Editing a nanobody against a TACK group 4Fe-4S ferredoxin

Target, a 4Fe-4S ferredoxin from the TACK group: MIASGKALLTQRIKVSRGEIHIIDERCKQCRLCIELCPKEVLQESEKVNEKGYHLPEVIEKPEEGKICVACGICEIACPEYAIWVKEKKKNHQNGEINGKSSSNR

Starting nanobody, numbered sequentially along its chain: QVQLQESGGGLVQAGGSLRLSCAASGSTSGILYMDWDRQAPGKQRELVATILYNGLIRYADSVKGRFTISRDNAKNTVYLQMNSLKPEDTAVYYCNARQLEPDGSNYSYWGQGTQVTVSS

A model of the two together, with the target as the first chain:
């Protein structure tokens, strides 16, 4: 019981750049990913999936600081699991096996 | 920096309840969301529940209807109420916070975890 009563140290991980992936046919145009992105790298596009929903698109503007930082909020917020984020430069030699689902780290 | 302190884990019989707490302290502005994740021995860490800064809440399918995440903003504390516990809920439960600082830096903070053991 008491052995875990006080954390020794909170682990901190700096998160680098991210690559946003969209699964077109899952999107239902709820716009949560667009509204919640703190770096404002998502906007509604003219592209429409087979069900008639407008898809989000990634528009980065590095000169304005609008770059994906792999925070993951868009992935978490999407009720349809239509959007997810991959961290860039997380890979080592076998990163595809291990690195894909470790964005929380 | 943010410091996270989990508490509330323990041993409980199947069907029982536990409430986990995660207190955040330090420089807590800019927290985008806080999670509970869990990791059972030999398995990958999985997301259990998330509460976003705007109050939106998400749950893993395996815990919907049994677990409730909540937040007390005055205490910077997130709770996970776990009801109807099953042996498969046995894991170390981790608190995670994602923070975006004004300079654009983005950090994930992890607590040390609290053990939850559900006996049959």
């Amino acid at each position: 019981m008491i052995a875990s009563g006080k954390a020794l140290l909170t682990q901190r991980i700096k998160v680098s750049r991210g690559e946003i992936h969209i699964i077109d046919e899952r999107c239902k145009q709820c716009r949560l990913c667009i509204e919640l992105c703190p770096k404002e790298v998502l906007q509604e596009s003219e592209k429409v999936n087979e069900k008639g929903y407008h898809l989000p698109e990634v528009i980065e503007k590095p000169e304005e600081g609008k770059i994906c930082v792999a925070c993951g909020i868009c992935e978490i917020a999407c009720p349809e699991y239509a959007i997810w984020v991959k961290e860039k430069k997380k890979n080592h030699q076998n990163g595809e096996i291990n690195g894909k689902s470790s964005s929380n780290r | 920096q943010v410091q996270l302190q989990e508490s509330g884990g323990g041993l409980v019989q199947a069907g029982g309840s536990l409430r986990l707490s995660c207190a955040a302290s330090g420089s807590t502005s800019g927290i985008l969301y806080m999670d509970w994740d869990r990791q059972a021995p030999g398995k990958q860490r999985e997301l259990v529940a998330t509460i976003l800064y705007n109050g939106l809440i998400r749950y893993a399918d395996s815990v919907k209807g049994r677990f409730t995440i909540s937040r007390d903003n005055a205490k910077n504390t997130v709770y996970l109420q776990m009801n109807s516990l099953k042996p498969e809920d046995t894991a170390v439960y981790y608190c995670n916070a994602r923070q975006l600082e004004p300079d654009g830096s983005n950090y994930s903070y992890w607590g040390q975890g609290t053990q939850v053991t559900v006996s049959s």

All structures and effects described here were predicted, and none was measured.

1. Y53F edited a CDR2 tyrosine that rested against target L36 and I73. Within the binder's contact region, this edit was predicted to disfavor binding, so the starting design remained the current lead. F53 touched the same two residues, while a distant hydrogen bond to target T10 disappeared and another formed to R12. The local contacts did not explain the loss.

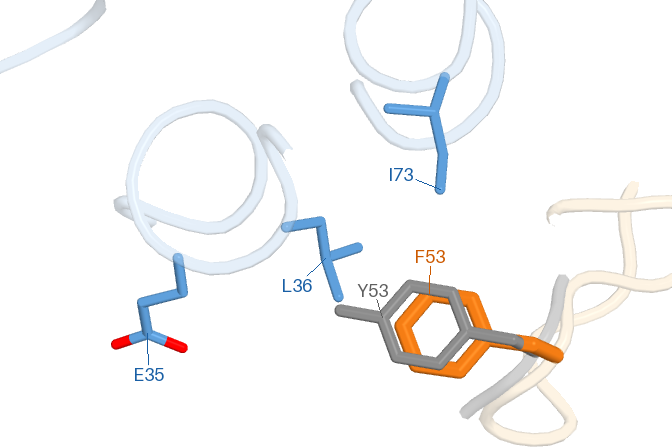
Y53F beside target E35, L36 and I73, with the old side chain gray, the new one orange and target residues blue. The close-ups each come from a single predicted structure, whose polar contacts are dashed; only those that persist from model to model count as bonds in the text.

2. N106L replaced a CDR3 asparagine that touched target V15, V69 and C71 and hydrogen-bonded to the backbones of V15 and V69. The variant's modelled interaction lost strength against the current lead. Leucine kept the packing but neither bond, and the framework lost its hydrogen bonds to target T10. In this setting, a greasier side chain apparently did not repay those losses.

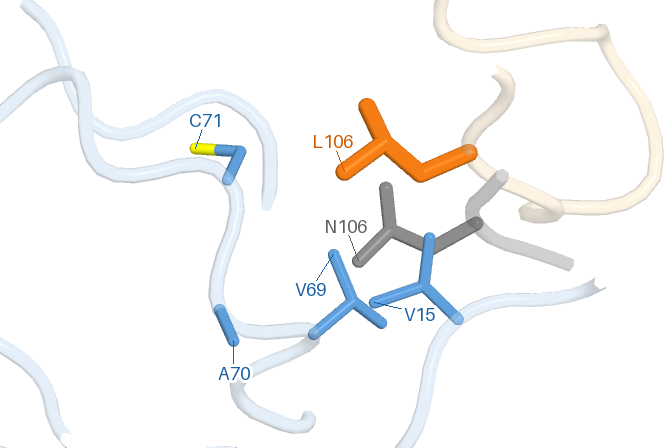
N106L with target V15, V69, A70 and C71.

3. L52I changed a CDR2 leucine lying against target I73. Predicted binding stayed put, and the edit was not kept. Isoleucine additionally reached target L36 and A77, but these extra contacts brought no clear benefit. Either aliphatic shape seemed to suit this nonpolar patch.

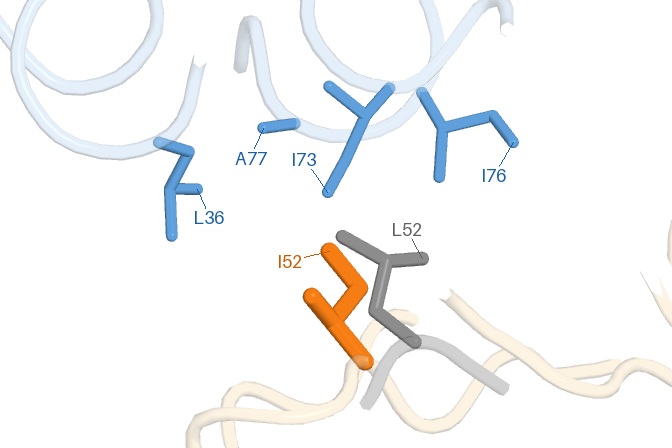
L52I with target L36, I73, I76 and A77.

4. R98L+N106L+Y107F altered three CDR3 residues. R98 had hydrogen-bonded to the backbone of target A70 and C71, N106 to that of V15 and V69, and Y107 had lain against target R12 and K14. The combination was predicted to strongly disfavor binding. The pose shifted, L98 merely touched target C71, and L106 kept only the V15 bond, while F107 added contact with I13. Removing several polar anchors at once may have unseated the loop.

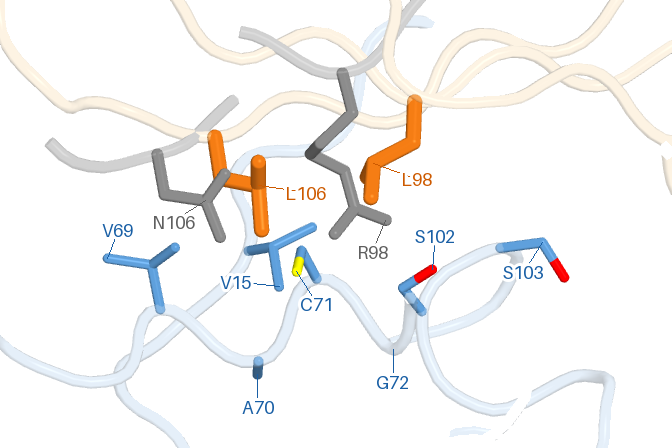
R98L and N106L with target V15, V69, A70, C71 and G72.

5. S105N+N106L+S108A also fell in CDR3. S105 had only grazed target K14, N106 had sat against V15, V69 and C71, and S108 had paired with I13 backbone to backbone. The computed interaction gained strength, and this variant became the current lead. N105 settled against target K14, L106 and A108 preserved the backbone bonds to V15 and I13, and binder E101 gained a salt bridge to target R12. Since N106L alone had fared worse, the benefit probably came from one or both companion edits or from the combination.

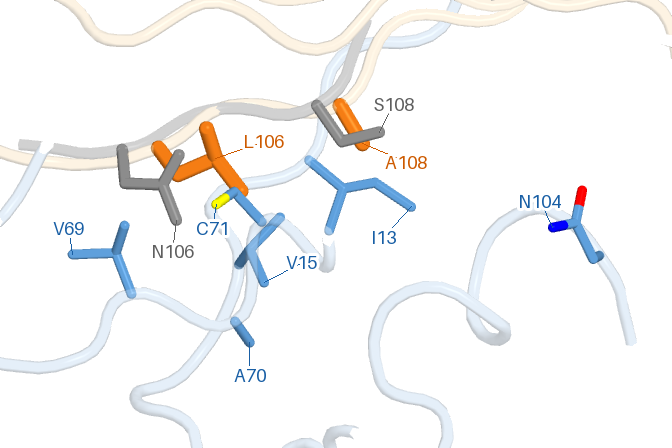
N106L and S108A with target I13, V15, V69, A70 and C71.

6. Y33F+L56I+L106N touched all three CDRs. Y33 had hydrogen-bonded to the backbone of target C71 and contacted I73 and I76, L56 had met target A77, and L106 had covered V15, V69 and C71. Predicted binding went sharply down. F33, lacking a hydroxyl, lost the C71 bond and the I73 contact, and I56 moved to target L32. N106 bonded to the backbone of target V69 and A70 without rescuing the variant. The missing C71 bond was a plausible cause, though it was not tested alone.

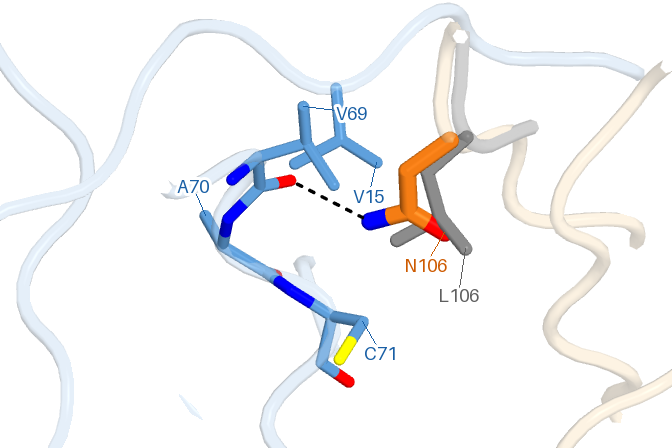
L106N with target V15, V69, A70 and C71.

7. Y33R+Y53K+L100F replaced Y33, with its bond to target C71, along with Y53 against target I73 and L100 against target K39. Together the edits had a neutral influence on predicted binding and were not kept. R33 maintained the C71 bond, K53 found no stable partner, and F100 spread over target P38, K39 and V69. Gains and losses may have cancelled.

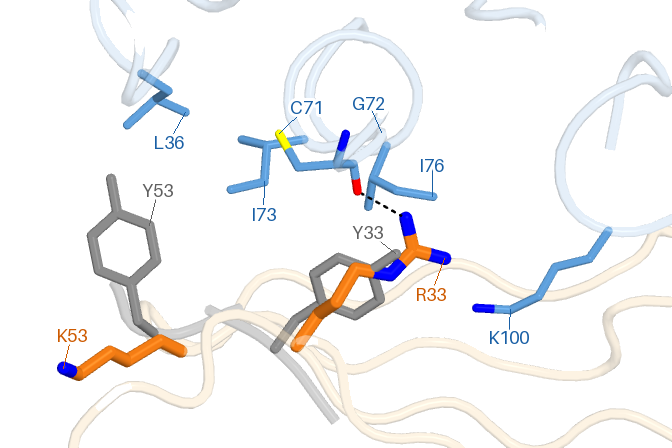
Y33R and Y53K with target L36, C71, G72, I73 and I76.

8. Y33R alone edited the CDR1 tyrosine that bonded to target C71 and leaned on I73 and I76. The modelled interaction gained strength, making this variant the current lead. Arginine kept the backbone bond but gave up the packing. Nearby, binder Y53 gained a hydrogen bond to the backbone of target L36, and binder N54 came against that residue. A flexible donor may have held C71 while letting CDR2 settle. The result also suggested that Y53K+L100F had offset this benefit in variant 7.

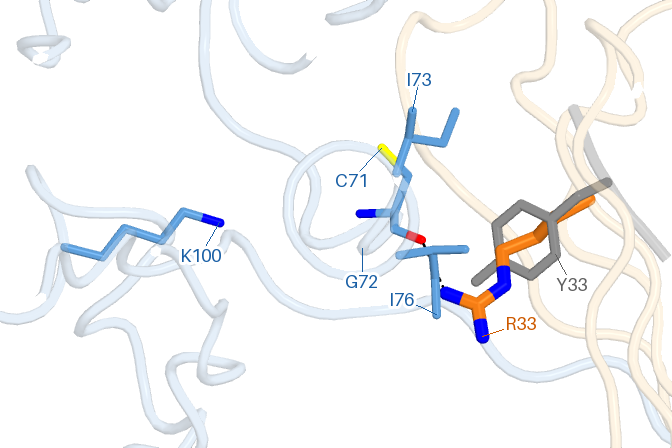
Y33R with target C71, G72, I73, I76 and K100.

9. L52Y+Y53Q+R58K reworked CDR2. L52 had touched target I73 and I76, Y53 had engaged L36 and I73, and R58 had bonded to the backbone of I76 and C78 while contacting Y81. Computed binding dropped steeply. The pose shifted, Y52 retained only target I76, Q53 made no lasting contact, and binder R33 lost its bond to target C71. K58 formed a salt bridge with target E75, which apparently could not replace the lost packing and backbone bonds.

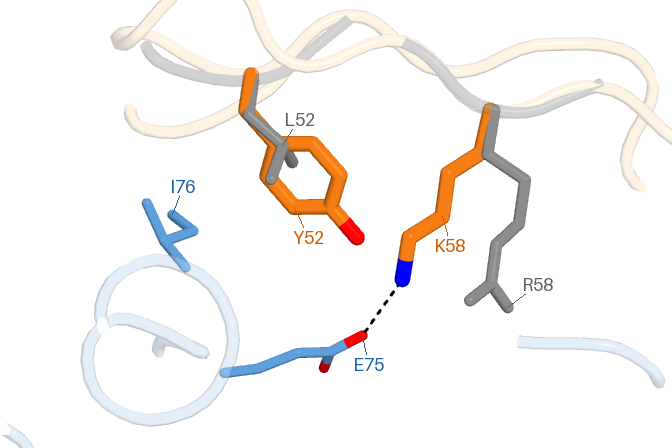
R58K and L52Y with target E75 and I76, the old binder laid onto the new pose.

10. L32V+L106I+Y107F changed binder L32 in CDR1, which touched target P38 and I73, together with L106 over target V15, V69 and C71 and Y107 along target R12 and K14. These edits were predicted to heavily disfavor binding. V32 lost target P38, and I106 stopped packing against V15 while keeping the backbone bond. F107 added target I13, but binder N105 left target K14. The two beta-branched side chains may have fitted less well, though no edit could be singled out.

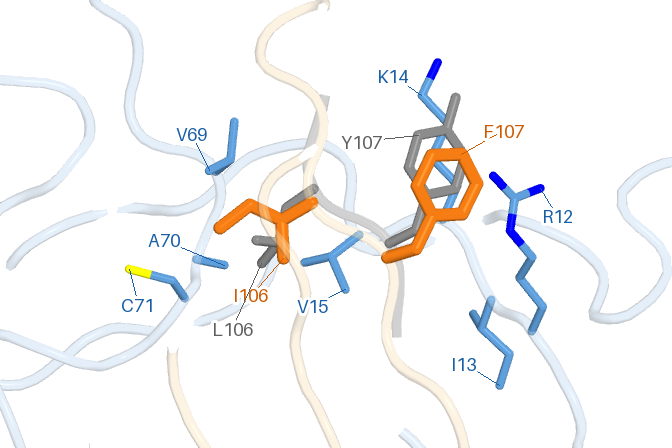
L106I and Y107F with target R12, I13, K14, V15, V69, A70 and C71.

11. L106F put a ring in place of the leucine covering target V15, V69 and C71. The variant's predicted interaction lost strength against the current lead. F106 kept all three contacts and the V15 backbone bond, but binder L100 came away from target K39. The extra bulk may have displaced the neighboring part of CDR3.

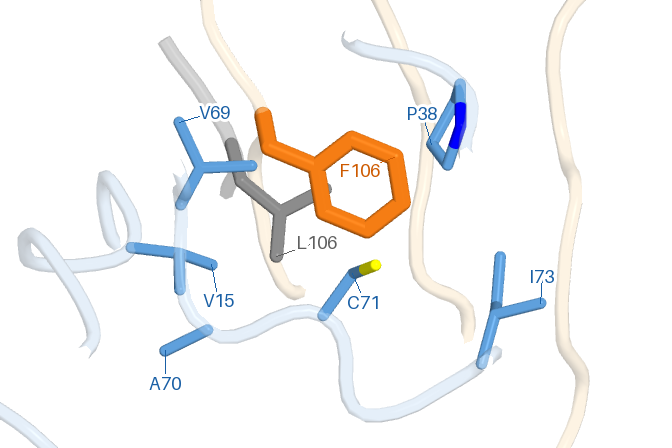
L106F with target V15, P38, V69, A70, C71 and I73.

12. Y53W enlarged the residue that bonded to the backbone of target L36 and rested on I73. Modelled binding held level, and the current lead was retained. W53 touched both residues but made no hydrogen bond, and binder N54 lost target L36. The broader ring may have made up for those losses.

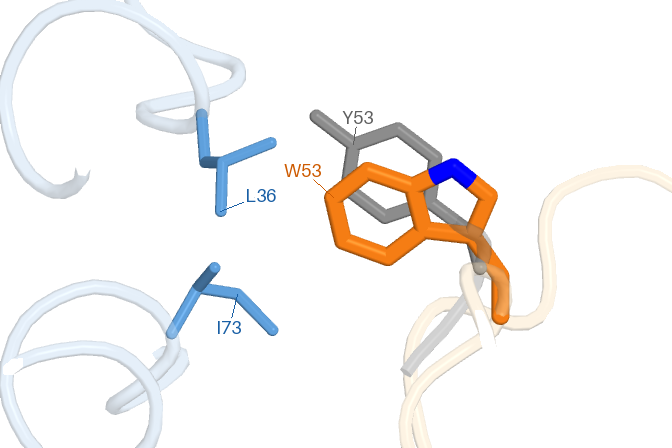
Y53W with target L36 and I73.

13. L106P replaced the leucine that paired with the backbone of target V15 and contacted V69 and C71. This edit was predicted to strongly disfavor binding. Proline kept a backbone bond to target V15, necessarily through its carbonyl, but no longer reached C71. Its short, rigid ring probably covered the patch poorly and constrained the loop.

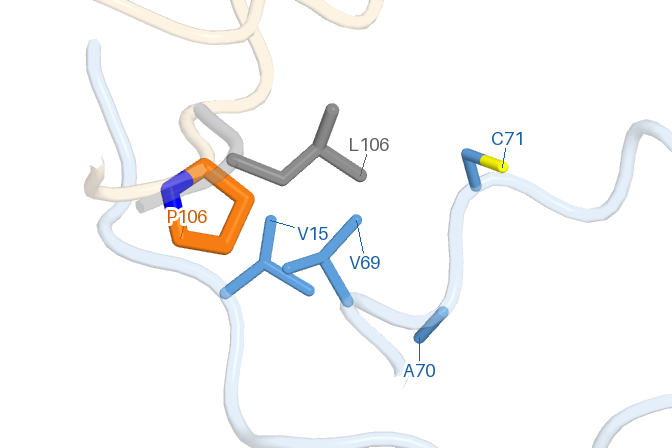
L106P with target V15, V69, A70 and C71.

14. E101D+L106K+Y109E edited three CDR3 residues. E101 had formed a salt bridge with target R12, L106 had covered V15, V69 and C71, and Y109 had touched T10 and hydrogen-bonded to R12. The computed interaction lost much of its strength. No reliable pose emerged, so new contacts could not be assigned. Placing a charge on a nonpolar patch, shortening the salt-bridging side chain and removing a ring could each have contributed.

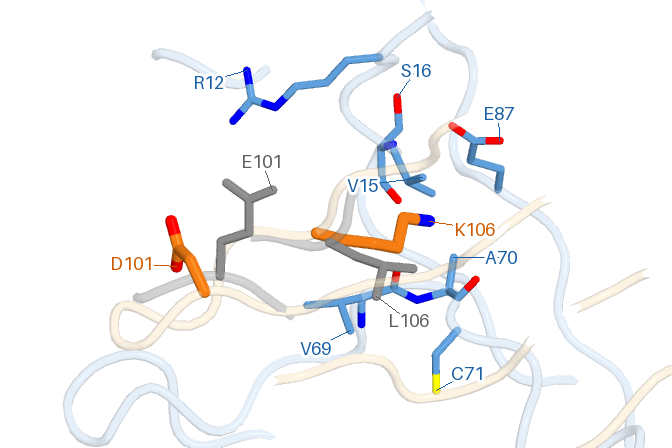
L106K and E101D with target R12, V15, V69, A70 and C71, the variant laid onto the earlier design's pose.

15. L32I changed the binder leucine lying against target P38 and I73. Predicted binding stayed about the same, and the edit was not adopted. I32 traded target P38 for C71 and kept I73, while binder L100 moved from target K39 to P38. An aliphatic side chain of equal size seemed to be accommodated by small rearrangements.

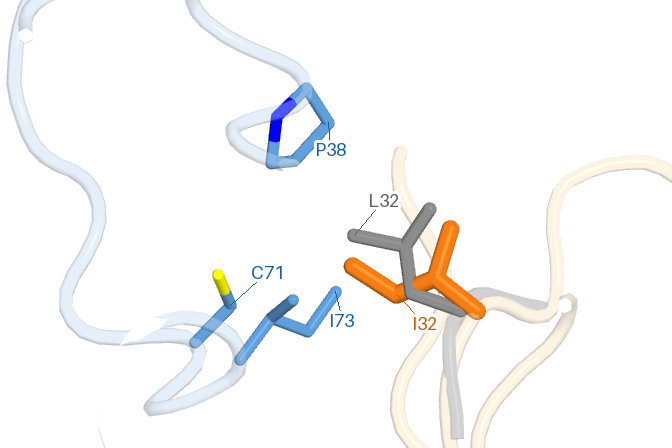
L32I with target P38, C71 and I73.

16. L32F placed an aromatic residue at the same binder position, by target P38 and I73. The edit was predicted to disfavor binding by a wide margin. Like isoleucine, F32 touched target C71 and I73, but this time binder Y53 and N54 lost their hold on target L36, and Y53 also left I73. The larger ring probably crowded CDR2 away.

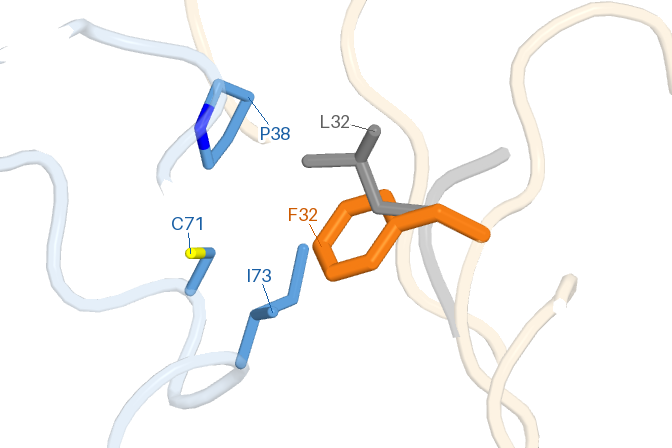
L32F with target P38, C71 and I73.

The best design overall was variant 8, which carried Y33R+S105N+N106L+S108A. It was predicted to bind far better than the starting nanobody, with a confidently modelled interface.

Final sequence: QVQLQESGGGLVQAGGSLRLSCAASGSTSGILRMDWDRQAPGKQRELVATILYNGLIRYADSVKGRFTISRDNAKNTVYLQMNSLKPEDTAVYYCNARQLEPDGNLYAYWGQGTQVTVSS

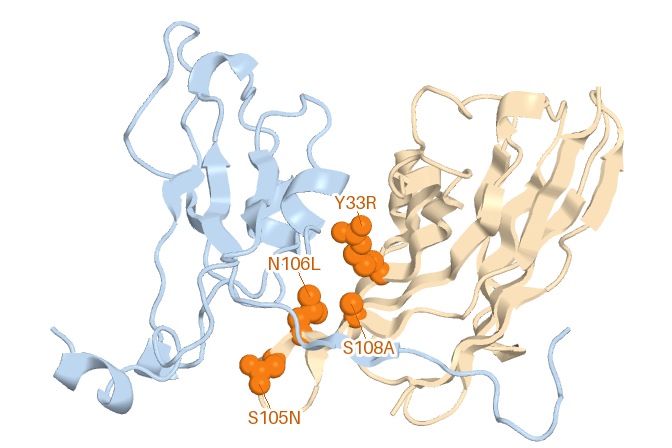
The whole final complex, with the target pale blue, the binder pale orange and the side chains that differ from the start as orange spheres.

The predictions favored a binder that held two parts of this target. Along the stretch from target Q11 to V15, binder positions 106, 108 and 110 paired backbone to backbone, while E101, Y107 and Y109 engaged target R12. Binder position 106 also covered target V15, V69 and C71. Leucine served there alongside N105 and A108, though not as a lone edit, and did better than phenylalanine or proline.

Around target L36, P38, I73 and I76, the predictions favored leucine or isoleucine at binder positions 32 and 52, and tyrosine or tryptophan at 53. At binder position 33 they favored a hydrogen-bond donor for the backbone of target C71, with arginine ahead of tyrosine. Binder R58 bonded to the backbone of target I76 and C78, although its importance was never isolated. The edits to avoid, by these predictions, were phenylalanine at binder positions 32, 53 or 106, proline at 106, and combinations that removed several polar anchors or made CDR3 packing residues charged.